The target is a trafficking protein particle complex subunit from Rhodophyta, the red algae, or possibly one domain of it.

Target sequence: MLLSLFVVNKAGGLIYQQNFSDTAAKLSSNDYLRLASTFHSIQAISRQLSPAHSRFGFGIERIETDTFVLQAFQSQTGVKFVATASPETKNLKNFLRRVYDLYADYVLKNPFYELDMPIRCELWEVMLQLAVEEHQRSNS

Starting minibinder sequence: SEEEMRRRVRKGMREFDRLFEEFVRRLGPDLSPEEVRRARRDARRELREALERGASPVEEVILFFQLLYKLVR

All structures and binding effects described here were predicted by computer, and none was measured in a laboratory.

Trial 1 introduced R26→E in the binder's first helix, with V58→Q and I62→L in its third. The starting design had no reliable placement on the target, so these residues had no known partners. The variant ranked about the same and was not kept. Its position remained just as uncertain.

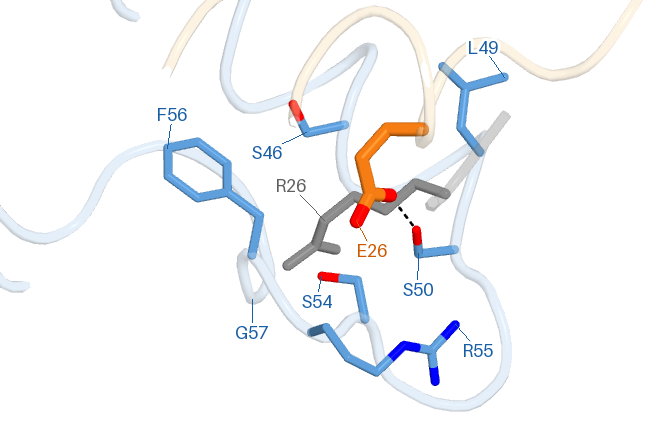
R26→E near target L49, R55 and F56, with the old side chain in gray, the new one in orange and the target's residues in blue. Only one of the repeated predictions is pictured each time, with dashes for its possible hydrogen bonds; the text goes by what most predictions agree on, which may be fewer bonds.

Trial 2 paired V61→I with L68→R, both at third-helix positions with no established contacts. Predicted affinity was lower. One mutation added bulk and the other a positive charge, but without a dependable pose neither could be blamed.

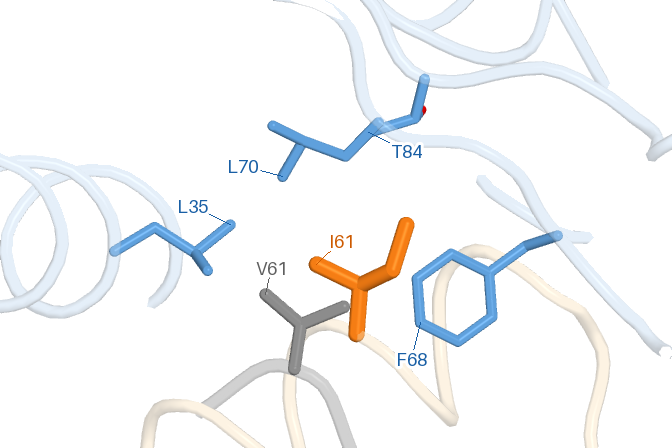
V61→I with target L35, F68, L70 and T84.

Trial 3 turned to the first helix with E15→D, R18→W and L19→F, whose partners were also unknown. This variant ranked lower. A shorter acid and added aromatic rings left the binder unplaced, with no contacts to explain the loss.

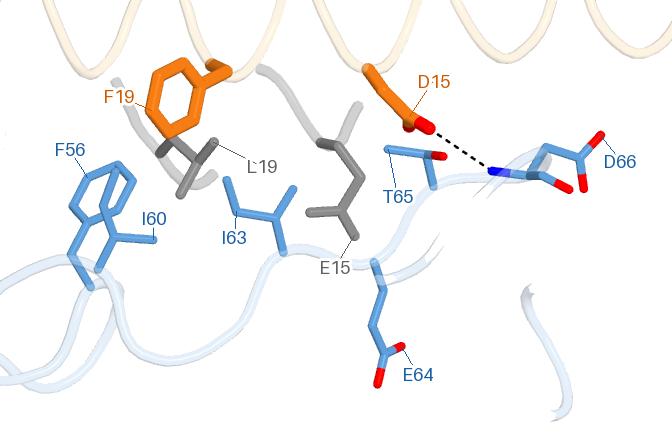
E15→D and L19→F beside target F56, I60 and I63 through D66.

Trial 4 made L68→S alone, again with no known contact for the leucine. It was predicted to be harmful, and no settled pose emerged. Since arginine here had also been part of a losing variant, the leucine may have supported the binder's own fold.

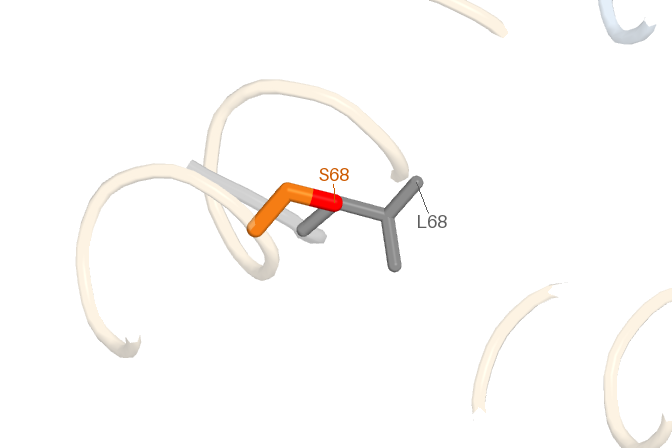
L68→S with the old binder laid onto the new pose and no target residue near enough to draw.

In trial 5, R8→Y and E15→M replaced charged first-helix residues that had no assigned partners. The variant was predicted to bind more weakly. The more hydrophobic surface produced no trustworthy complex, and the cause of the drop stayed unclear.

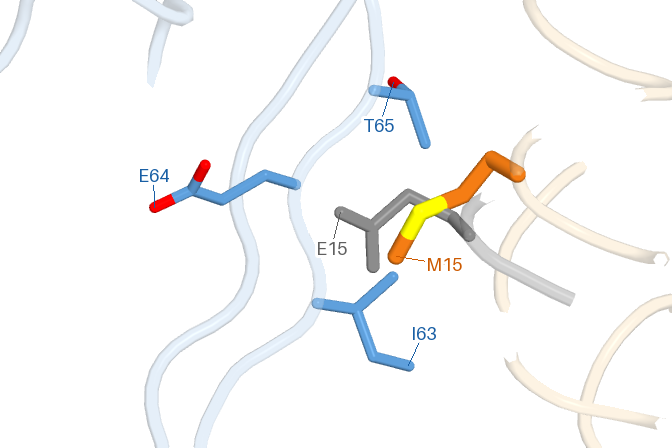
E15→M next to target I63, E64 and T65.

Trial 6 combined L19→Y in the first helix with E60→Q and F65→L in the third, still on the unplaced starting design. It ranked higher and became the current lead, now with a well-defined pose. Binder Y19 lay against target I63 and hydrogen-bonded to the backbone of target E64, both in a strand. Binder Q60 hydrogen-bonded to target T67 and rested against it and F68, while binder L65 met F39 and I42 on a target helix. Tyrosine's hydroxyl offers a bond that leucine cannot make, and leucine may have fitted the hydrophobic helix face better than a rigid ring. The gain, however, belonged to the mutations as a group.

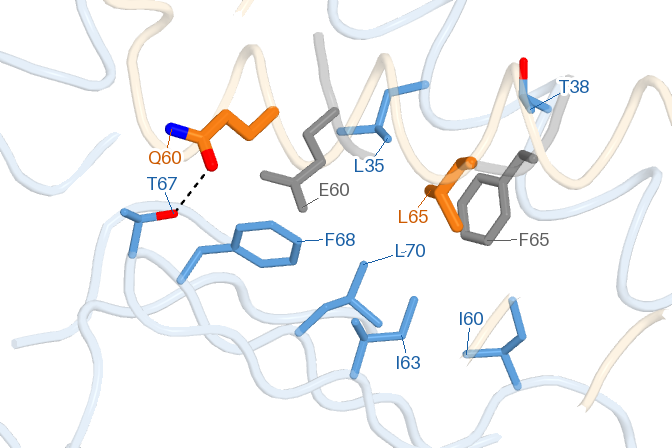
F65→L and E60→Q among target L35, T38, I60, I63, T67, F68 and L70.

Trial 7 made L65→D, replacing the leucine that touched target F39 and I42. Predicted affinity was far lower, and the binder lost its defined position. Aspartate probably paid a heavy price for bringing a charge into a greasy patch, away from water.

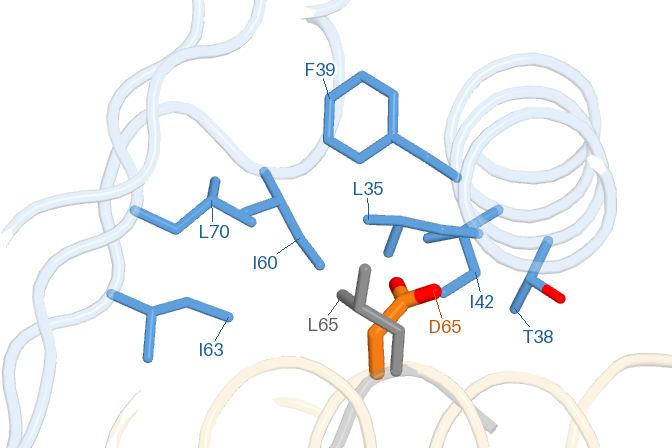
L65→D laid onto the earlier design's pose, with target L35, F39, I42 and I60 nearby.

Trial 8 brought R26→I and L27→M to the first helix. The arginine had leaned on target F56 and hydrogen-bonded to its backbone, and the leucine had touched target L49. The pair was predicted to be harmless, though with no gain it was not kept. Binder I26 still reached target F56, without the hydrogen bond, and binder M27 still reached target L49. Preserving nonpolar contact seemed to be enough here.

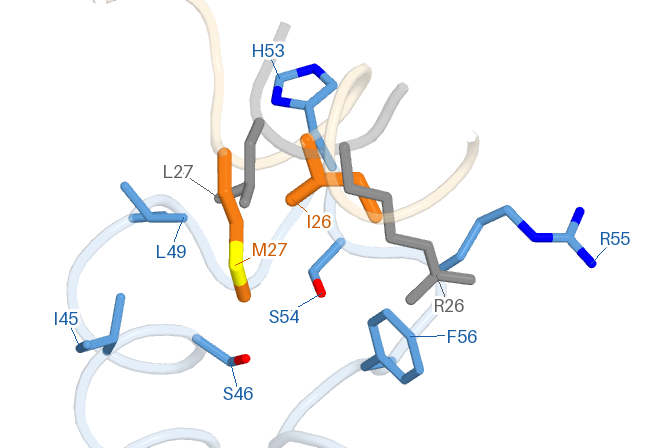
R26→I and L27→M near target L49, R55 and F56.

Trial 9 made V72→K near the end of the third helix, where the valine sat against target I45. The variant ranked lower and could no longer be placed with confidence. A long, charged lysine was likely a poor substitute for a compact hydrophobic residue facing an isoleucine.

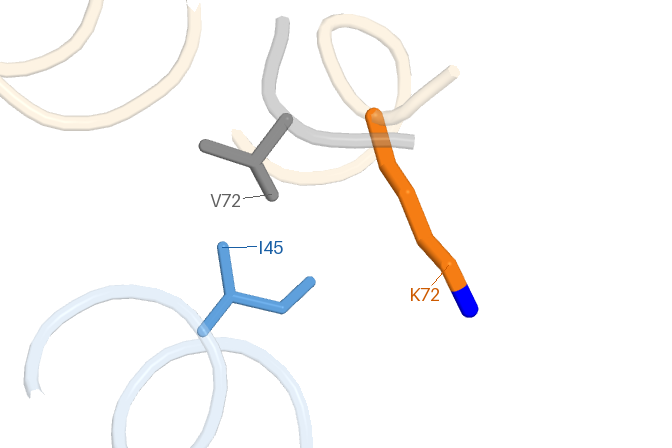
V72→K beside target I45.

Trial 10 combined Y19→W, F64→W and L65→Y. The tyrosine had engaged target I63 and the E64 backbone, the phenylalanine had touched target I63, T65 and F68, and the leucine had met target F39 and I42. Together the mutations were predicted to be harmful, and the pose became uncertain. Every replacement was larger, so crowding was a plausible cause, although the loss of the tyrosine hydroxyl at position 19 may also have mattered.

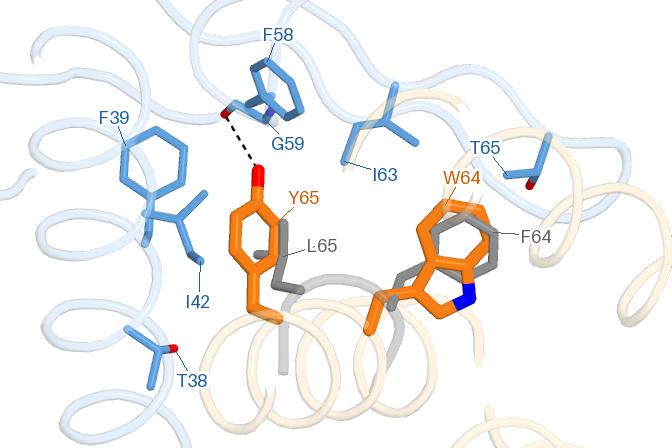
L65→Y and F64→W among target T38, F39, I42, I63 and T65.

Trial 11 made F23→I in the first helix, where the ring contacted target I42 and F56. The design was predicted to bind more weakly, with no reliable placement. Isoleucine is hydrophobic too, but it probably lacked the reach and flat surface to bridge those residues.

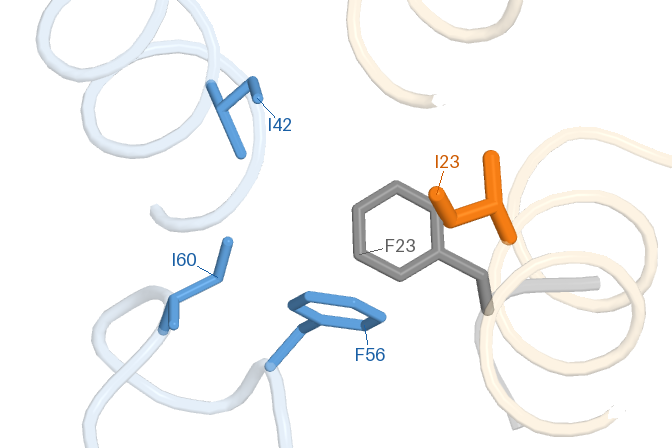
F23→I with target I42, F56 and I60.

Trial 12 made V58→Q by itself, replacing a valine that touched target A24 and L27. The variant ranked far higher and became the current lead. Binder Q58 kept the contact with target L27, reached L3 and hydrogen-bonded to T84, the latter two in the target's strands. Binder I62 also shifted from target L27 to D31. Glutamine's length and amide tip apparently reached a polar partner that valine could not use. The same mutation had brought no gain in trial 1, perhaps because that binder was not yet seated or because the accompanying mutations offset it.

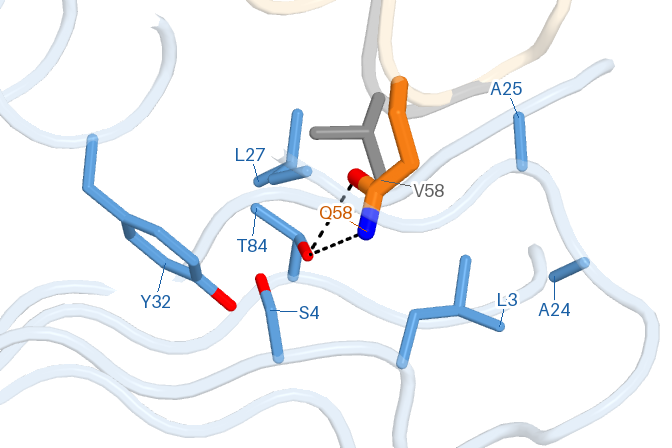
V58→Q surrounded by target L3, S4, A24, L27 and T84.

Trial 13 combined E15→D, P29→L in a binder loop, and F64→L. The glutamate had touched target T65 and D66, bonding to the D66 backbone despite their like charges. The proline had only grazed target H53, and the phenylalanine had contacted target I63, T65 and F68. Predicted affinity was much lower. Binder D15 kept the backbone bond and its contact with target T65, while binder L29 merely brushed target L49. Binder L64 retained only target I63. Among other shifts, binder F23 lost target I60 and binder L65 lost target F39. Removing the ring at position 64 may have loosened the hydrophobic center, but that mutation was not tested alone.

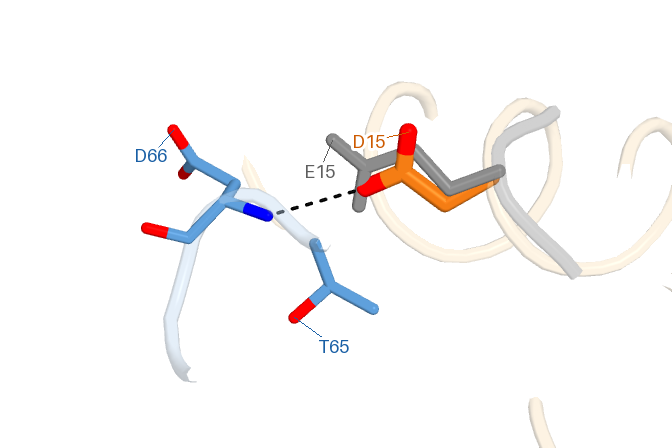
E15→D next to target T65 and D66.

Trial 14 introduced K11→R, Q60→E and Q66→E. The lysine had formed a salt bridge with target D66, Q60 had engaged target T67 and F68, and Q66 had just skimmed target R34 and T38. The ranking was essentially unchanged, so the current lead stayed. Binder R11 preserved the salt bridge, binder E60 still bonded to target T67 and touched F68, and binder E66 gained a salt bridge with target R34. Small gains and losses may have cancelled. The tolerance of glutamate at position 60 also suggested that E60→Q had not been the main driver in trial 6.

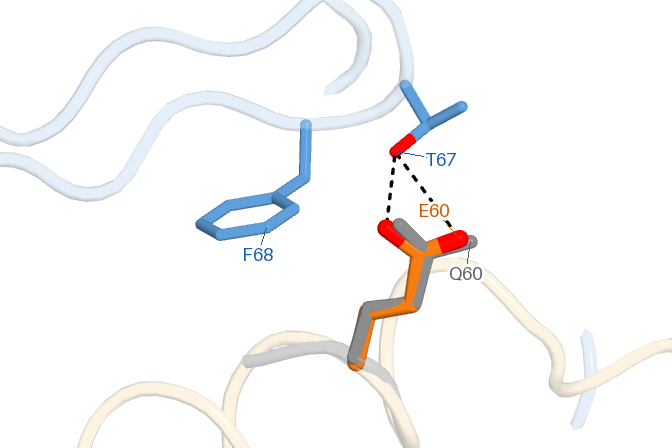
Q60→E beside target T67 and F68.

Trial 15 made Q60→F, replacing the glutamine that hydrogen-bonded to target T67 and rested on F68. This was predicted to be very harmful, and the pose was lost. Glutamine and glutamate could both bond to that threonine, whereas phenylalanine had no polar tip and may also have been too bulky.

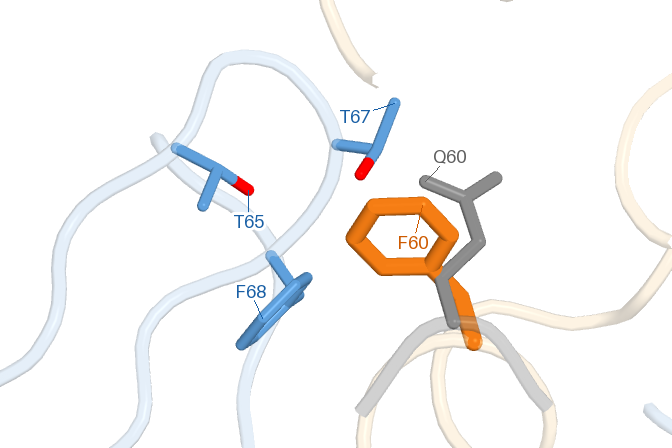
Q60→F near target T65, T67 and F68.

Trial 16 paired E15→L with Q66→L. The glutamate had lain along target T65 and D66 and bonded to the D66 backbone, while the glutamine had made only glancing contact with target R34 and T38. The variant ranked far lower and had no dependable pose. Both leucines were probably ill suited to these polar surroundings, though their separate effects were unknown.

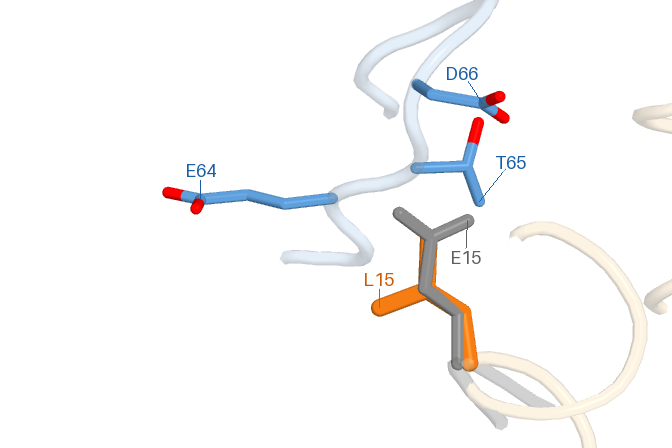
E15→L alongside target E64, T65 and D66.

Trial 17 combined G12→Q in the first helix with Q66→E. The glycine had no lasting target contact, and the glutamine had only brushed target R34 and T38. The variant was predicted to bind more tightly and became the current lead. Binder Q12 hydrogen-bonded to T65, T67 and the D66 backbone in a target loop, and binder E66 again paired with target R34. Binder E15 drew away from target D66, giving up its backbone bond but also the close approach of like charges. Binder Q58 gained a hydrogen bond to target S4. Since the R34 bridge had appeared without a net gain in trial 14, Q12 was the likelier contributor, though it was never isolated. Glutamine also favors a helix more than glycine does.

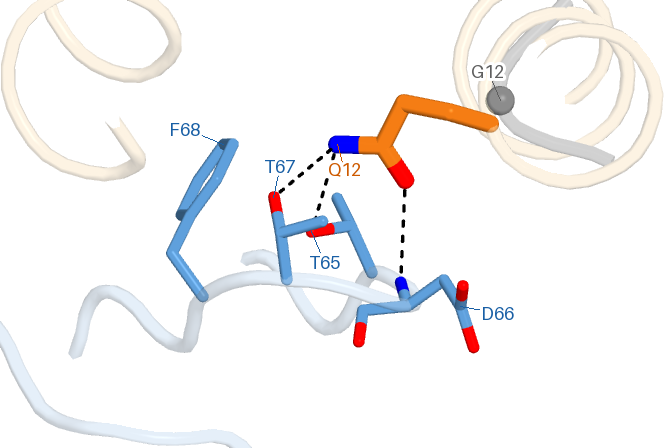
G12→Q against target T65, D66, T67 and F68.

That design was the best overall and ranked far higher than the start, carrying G12→Q, L19→Y, V58→Q, E60→Q, F65→L and Q66→E.

Final minibinder sequence: SEEEMRRRVRKQMREFDRYFEEFVRRLGPDLSPEEVRRARRDARRELREALERGASPQEQVILFLELLYKLVR

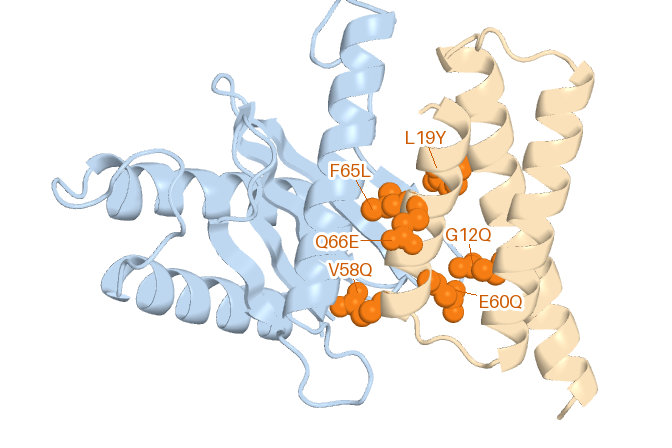
The whole final complex, with the target in pale blue, the binder in pale orange and side chains that differ from the start as orange spheres.

For this target, the predictions favored a closely fitted hydrophobic center spanning the binder's first and third helices. Binder F23 supplied a ring for target I42 and I60, binder L65 a medium aliphatic side chain for target F39 and I42, and binder V72 a compact one for target I45. Binder F64 and V61 covered target F68, and binder Y69 lay along the target helix from T38 to I45, although Y69 was never varied.

Around that center, the predictions favored polar side chains long enough to reach a partner. Glutamine at binder position 58, bonding to target T84, had the clearest support. Position 60 suited glutamine or glutamate for target T67. Binder Q12 served the target's T65 to T67 loop and binder Y19 its E64 backbone, while a positive residue at 11 paired with target D66 and glutamate at 66 with target R34, though none of these was tested alone.

The predictions argued against aspartate at binder position 65, lysine at 72, isoleucine at 23, phenylalanine at 60 and serine at 68. Less certainly, because the mutations came in groups, they also disfavored enlarging positions 19, 64 and 65 together, shrinking the ring at 64, and placing leucines on the polar rim at 15 and 66.